# Side-chain swaps in a minibinder against a DUF2958 domain-containing protein

The target is a DUF2958 domain-containing protein.

Target sequence: METFELASLLVRQGSEEWPVSFERARLFVIQQYGTFSWYIELDGMQQEALLRRFAESLDIDVSVQAVTVGGKSLSGDGFFHPNPQKRAAAVRGQGELGGYH

Starting binder sequence: MSERERELARRIIEAARRYGVEELKEKVREALDEIIEELSPLQKVLLDALEREAEDQMEVISLLKAILKPASEEQLERVLRVFEQ

Backbone model:
Amino acid sequence: METFELASLLVRQGSEEWPVSFERARLFVIQQYGTFSWYIELDGMQQEALLRRFAESLDIDVSVQAVTVGGKSLSGDGFFHPNPQKRAAAVRGQGELGGYH
Amino acid sequence: MSERERELARRIIEAARRYGVEELKEKVREALDEIIEELSPLQKVLLDALEREAEDQMEVISLLKAILKPASEEQLERVLRVFEQ
Repeated sequence: METFELASLLVRQGSEEWPVSFERARLFVIQQYGTFSWYIELDGMQQEALLRRFAESLDIDVSVQAVTVGGKSLSGDGFFHPNPQKRAAAVRGQGELGGYH
Repeated sequence: MSERERELARRIIEAARRYGVEELKEKVREALDEIIEELSPLQKVLLDALEREAEDQMEVISLLKAILKPASEEQLERVLRVFEQ
């Protein structure tokens, strides 16, 4: 498992986009048993309206553009899973992670 | 999703919110067993995550939304019936 600390994260859905504000964001890459998966954990989110928007919507497909603290650009599609009570969210990646290699 | 599919999914999610996390997981399994042979590999991975990883109702509901998104109108009707029992 490989972990990237994120410096920035942009979430897009349709024509809308949101720069995400967080205390900590980490992107995990898991390559086990011939499979590739990735996900993002977001902690300390203060954008309560953004979390509620996704909590109240059926539409949770997103694309993301992330920049790691080391300057690496990573992008992909996934599902946005909010947890407003914990001020947290996750993005479960679907498919490839652009910029990973 | 069609307008009809979105309405059915919305009703399923509304019904799901009435359960606590453990009862909701049981209800989701019961409902998805009606269509289990029709689920894609991705839907089955999401169901496994729902059962093994979700710790509260919000996490279960979020995973359920992802499972229901590719479902057909007929599949959504069958799931909704279980939630309305």

Every complex described here is a computed model, and every binding outcome is a prediction drawn from such models rather than a measurement.

1. The first mutant has alanine in place of Arg6 and leucine in place of Ile13, both in the binder's first helix, and is predicted to diminish binding sharply. In the parent sequence, Arg6 forms a salt bridge with target Asp59, while Ile13 just grazes target Leu58. The mutant cannot be placed reliably on the target. Losing the charge pair is a plausible cause, but the effects of the two swaps cannot be separated. Neither is kept.

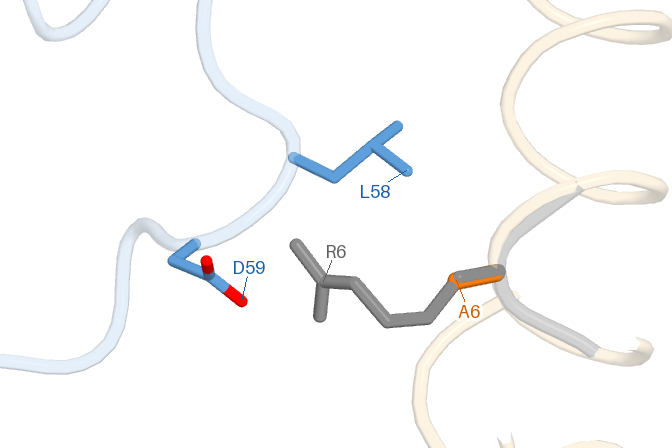
Alanine in place of Arg6, overlaid on the parent's pose near target Leu58 and Asp59, with the old side chain gray, the new one orange and target residues blue. Here and below, any dashes link polar atoms that lie close in one sampled model; the text counts only contacts that most of the models share.

2. Asparagine in place of Glu53, in helix 3, comes with glutamate in place of Asp56, in the following loop. The pair is predicted to diminish binding greatly. Binder Glu53 ordinarily pairs with target Arg92, and binder Asp56 hydrogen-bonds to target Asn83 and pairs with target Lys86. No dependable complex emerges, but removing one charge and extending another farther from the backbone could disturb these links. The parent sequence stands.

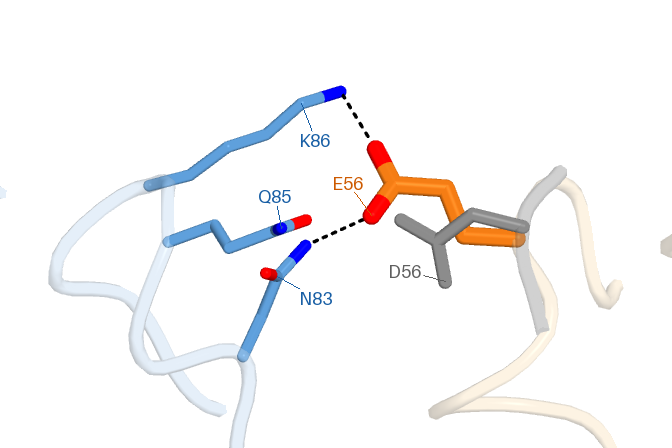
Glutamate in place of Asp56, with target Asn83, Gln85 and Lys86.

3. Methionine in place of Glu59, in helix 4, is predicted to diminish binding. The glutamate accepts a hydrogen bond from target Asn83 and forms a salt bridge with target Lys86. Methionine has similar reach but is uncharged and hydrogen-bonds poorly, which probably explains the loss, although the mutant's position on the target is uncertain. Glu59 stays.

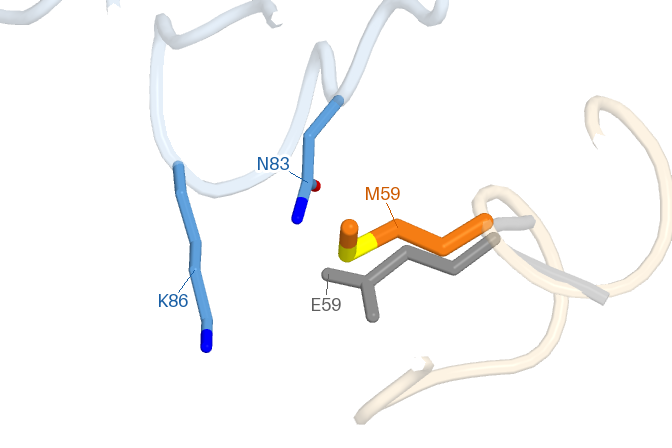
Methionine in place of Glu59, with target Asn83 and Lys86.

4. With aspartate in place of Glu55, in the loop before helix 4, and alanine in place of Val60, within that helix, this mutant is predicted to boost binding. Binder Asp55 keeps the salt bridge to target Lys86, and neither side chain at position 60 makes lasting contact with the target. A shorter acid might give up less freedom on pairing, but the contacts do not explain the gain or show which swap supplies it. Both enter the parent sequence.

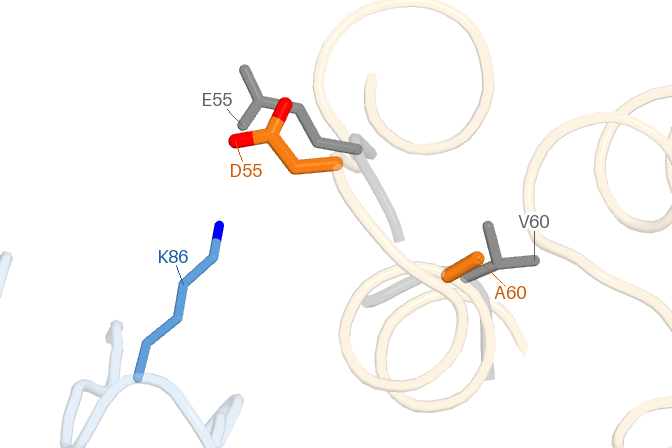
Aspartate in place of Glu55 and alanine in place of Val60, with target Lys86.

5. Methionine in place of Glu59, now made in the updated parent sequence, is predicted to diminish binding steeply. The glutamate still engages target Asn83 and Lys86, and without it the binder again finds no well-defined placement. The nearby acids of the binder's loop apparently cannot make up for it. The swap is discarded.

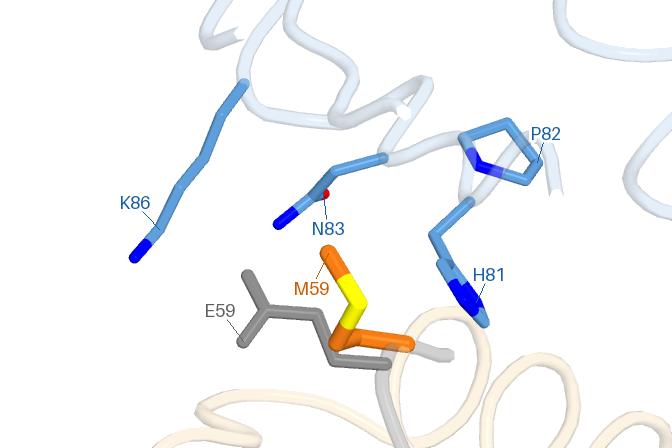
Methionine in place of Glu59, with target His81, Pro82, Asn83 and Lys86.

6. Valine in place of Met58, in helix 4, is predicted to boost binding greatly. Methionine rests against target Ala55 and Pro84, whereas valine only brushes those residues and target Pro82 and Asn83. Lighter contact does not by itself explain a gain. One inference is that a compact side chain lets the helix settle more comfortably against the target. Val58 is carried forward.

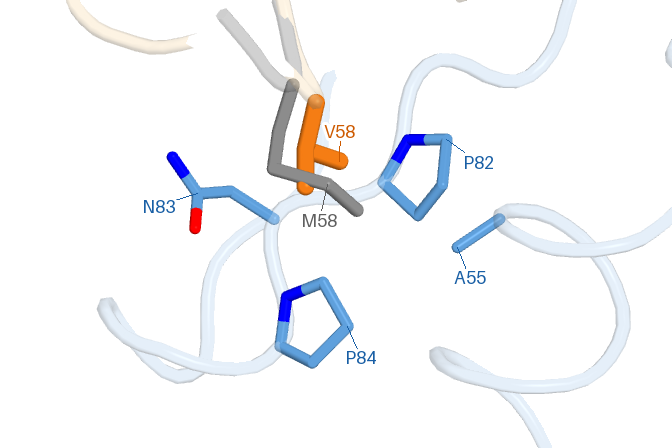
Valine in place of Met58, with target Ala55, Pro82, Asn83 and Pro84.

7. A mutant with tyrosine in place of Leu63, in helix 4, is predicted to diminish binding severely. Leucine lies against target His81 and Arg92. Tyrosine retains these contacts and adds a hydrogen bond to the arginine, so the contacts alone do not account for the result. Its larger, rigid ring may fit poorly here, and a new hydrogen bond need not repay the cost of stripping water from its partners. Leu63 remains.

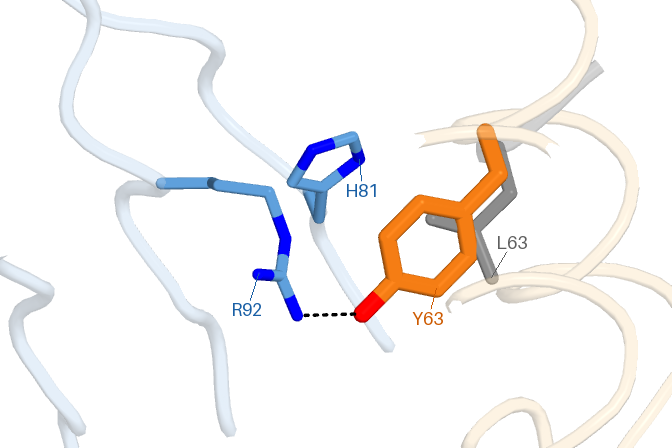
Tyrosine in place of Leu63, with target His81 and Arg92.

8. Together, aspartate in place of Glu53 and tryptophan in place of Val58 are predicted to diminish binding. The shorter acid in helix 3 loses its salt bridge and hardly reaches target Arg92. In helix 4, tryptophan presses against target Ala55, Asn83 and Pro84. Contacts also appear between binder Leu42 and target Gln94, and between binder Lys65 and target Ser57. The lost bridge, the added bulk or both may outweigh this extra packing, and neither swap is retained.

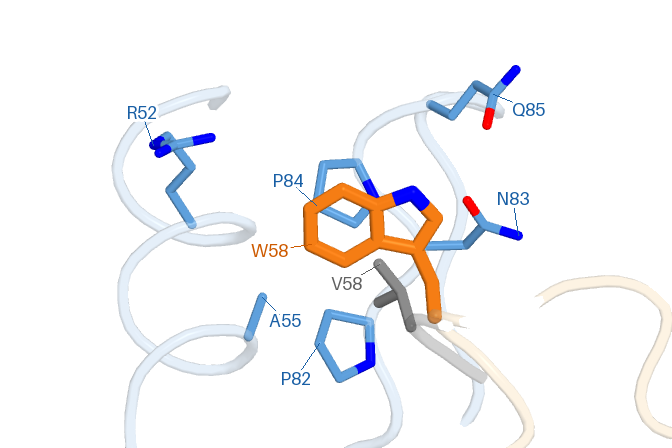
Tryptophan in place of Val58, with target residues including Ala55, Asn83 and Pro84.

9. Helix 4 next receives arginine in place of Lys65 and isoleucine in place of Ala66, a combination predicted to diminish binding sharply. Binder Lys65 hydrogen-bonds to the backbone of target Phe54, Ala55 and Ser57 while lying along target Leu58 and Ile60. Binder Ala66 sits against target Phe79. Both replacements are larger and might crowd a close fit, but the mutant's modeled complex is too uncertain to show this, and either could be responsible. The parent sequence is unchanged.

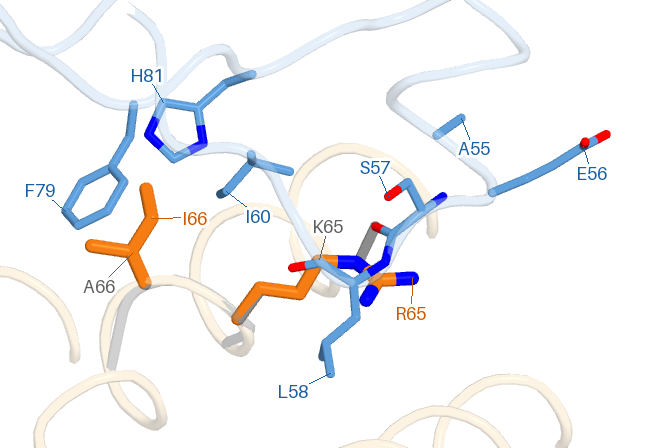
Arginine in place of Lys65 and isoleucine in place of Ala66, overlaid on the parent's pose near target residues including Ala55, Ser57, Leu58, Ile60 and Phe79.

10. Glutamine in place of Glu59, paired with isoleucine in place of Ala66, is predicted to diminish binding greatly. Glutamine could still hydrogen-bond to target Asn83, but it cannot form the salt bridge with target Lys86. Isoleucine adds branched bulk where a methyl group meets target Phe79. No trustworthy arrangement is found for the mutant, and neither helix 4 swap is tested alone, so both remain possible causes. Both are dropped.

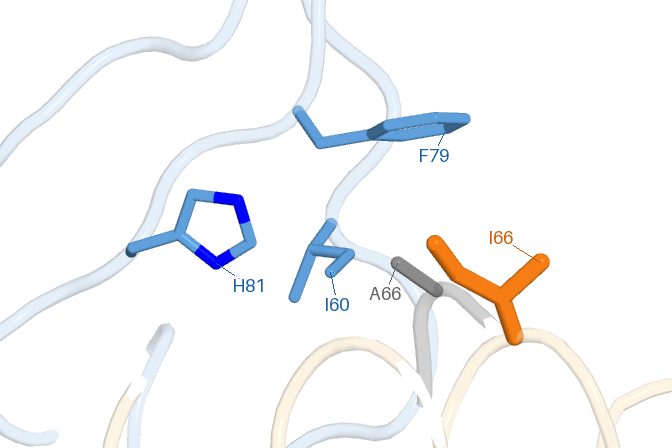
Isoleucine in place of Ala66, with target Ile60, Phe79 and His81.

11. On its own, histidine in place of Lys65 is predicted to diminish binding severely. Lysine's flexible chain runs past target Leu58 and Ile60 and delivers a charged amino group to the target's backbone carbonyls. Histidine is shorter, stiffer and mostly neutral, so it probably cannot do the same. The mutant has no reliable docking position, and Lys65 is kept.

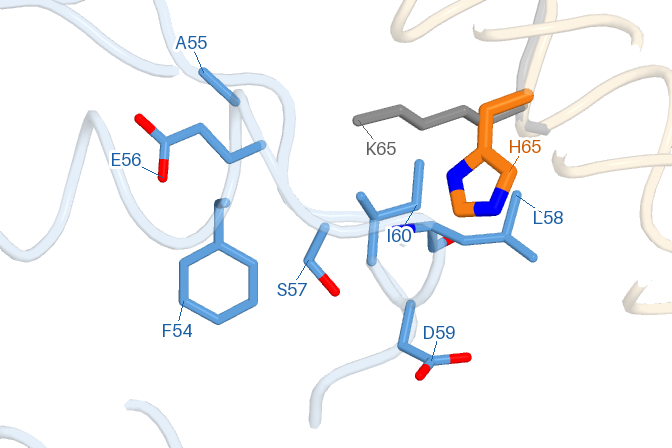
Histidine in place of Lys65, overlaid on the parent's pose beside target Phe54 through Ile60.

12. Isoleucine in place of Leu68 and arginine in place of Lys69, farther along helix 4, are predicted to boost binding. Binder position 68 has no persistent contact with the target before or after. Arg69 preserves lysine's salt bridge with target Asp61 and now leans on target Phe79. Arginine's flat, charged end suits a site with both an acid and an aromatic ring, although a contribution from Ile68 cannot be excluded. Both swaps join the parent sequence.

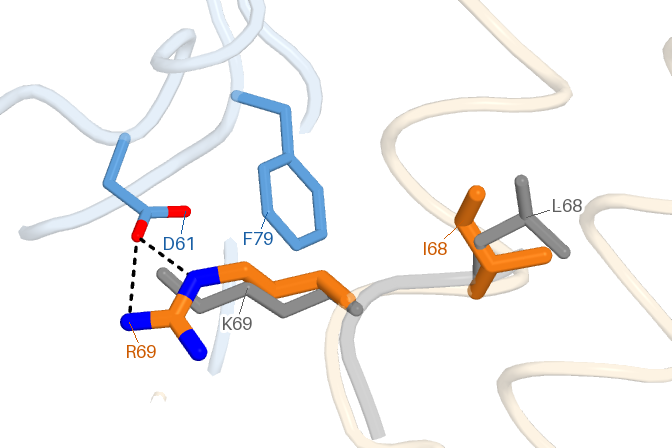
Arginine in place of Lys69 and isoleucine in place of Leu68, with target Asp61 and Phe79.

13. In this parent sequence, tyrosine in place of Leu63 is predicted to diminish binding steeply. The ring still meets target His81, but it trades leucine's packing against target Arg92 for a hydrogen bond. Because mutant 7 keeps that packing and also fares badly, tyrosine's size or polarity is a likelier common cause than the lost contact. The swap is set aside.

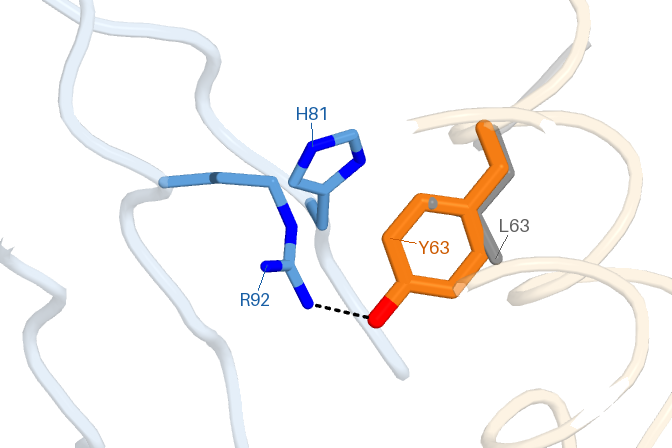
Tyrosine in place of Leu63, beside target His81 and Arg92.

14. Phenylalanine in place of Leu46, in helix 3, is predicted to diminish binding greatly. Leucine only skims target Phe79 and Arg92, whereas phenylalanine makes fuller contact with both. These contacts look favorable and leave the loss unexplained, though the ring may hinder the seating of neighboring binder side chains. Leu46 stays.

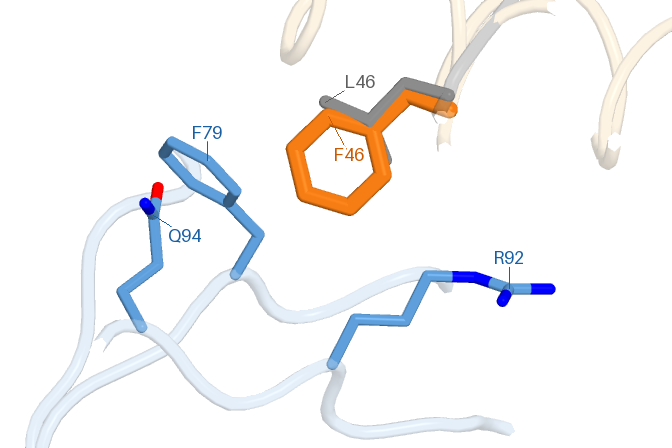
Phenylalanine in place of Leu46, with target Phe79, Arg92 and Gln94.

15. Methionine in place of Arg10, in helix 1, is predicted to leave binding about the same. Arginine makes only glancing contact with target Leu58. Nonpolar methionine settles against that leucine, and binder Arg6 now does so too. The added packing seems to bring little net benefit, and the parent sequence keeps Arg10.

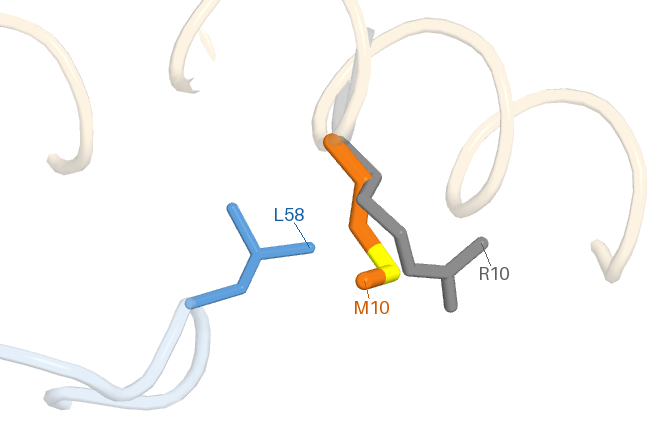
Methionine in place of Arg10, with target Leu58.

16. Valine in place of Ile61 accompanies tyrosine in place of Leu63, both in helix 4, and the mutant is predicted to diminish binding sharply. Neither side chain at binder position 61 touches the target consistently. Tyrosine lies against target His81 and Arg92, as leucine does, and adds a hydrogen bond to the arginine. The contacts again offer no clear explanation, but mutants 7 and 13 point to tyrosine as the likely cause. Neither swap is adopted.

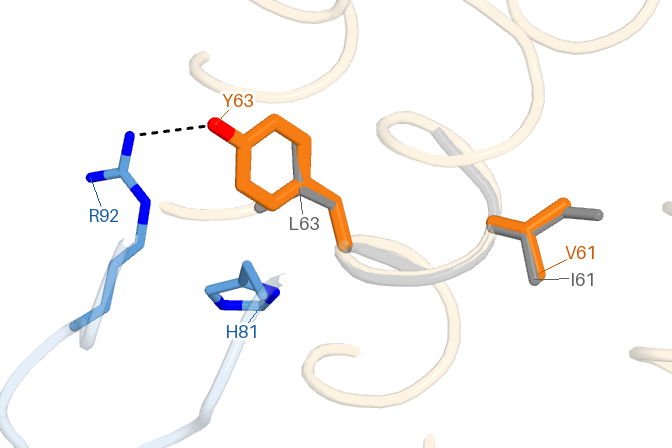
Tyrosine in place of Leu63 and valine in place of Ile61, with target His81 and Arg92.

The best design is mutant 12, which differs from the start in carrying Asp55, Val58, Ala60, Ile68 and Arg69. Together these swaps are predicted to boost binding greatly, and the interface is modeled with confidence.

Final binder sequence: MSERERELARRIIEAARRYGVEELKEKVREALDEIIEELSPLQKVLLDALEREADDQVEAISLLKAIIRPASEEQLERVLRVFEQ

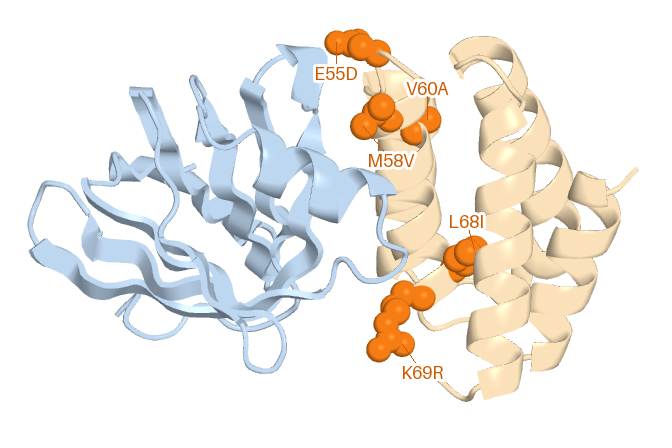
The whole final complex, with the target pale blue, the binder pale orange and the side chains that differ from the start as orange spheres.

Against this target, the predictions favor an interface built around binder helix 4. They favor glutamate at position 59 for target Asn83 and Lys86, and lysine at 65 for the backbone of target Phe54, Ala55 and Ser57. Compact valine suits position 58, and leucine at 63 fits against target His81 and Arg92. Arginine at 69, introduced together with isoleucine at 68, reaches target Asp61 and Phe79. Small residues complete this face: binder Ala66 meets target Phe79, and binder Ser62, which is never varied, hydrogen-bonds to target His81.

Around that helix, the favored design keeps acids at binder positions 53, 55 and 56, facing target Arg92, Lys86 and Asn83 respectively. In helix 1, Arg6 pairs with target Asp59, Ala9 touches target Leu58, and Arg17 hydrogen-bonds to the backbone of target Ala55. Support for these positions is less direct, since each is changed only alongside another or not at all.

The predictions argue against removing the charge pairs, and against methionine at binder position 59, histidine at 65, tyrosine at 63 and phenylalanine at 46. Tryptophan at 58, arginine at 65 and isoleucine at 66 are also suspect, though only from paired swaps. Overall, they favor well-placed charges and modest nonpolar side chains over bulky rings that merely add contact.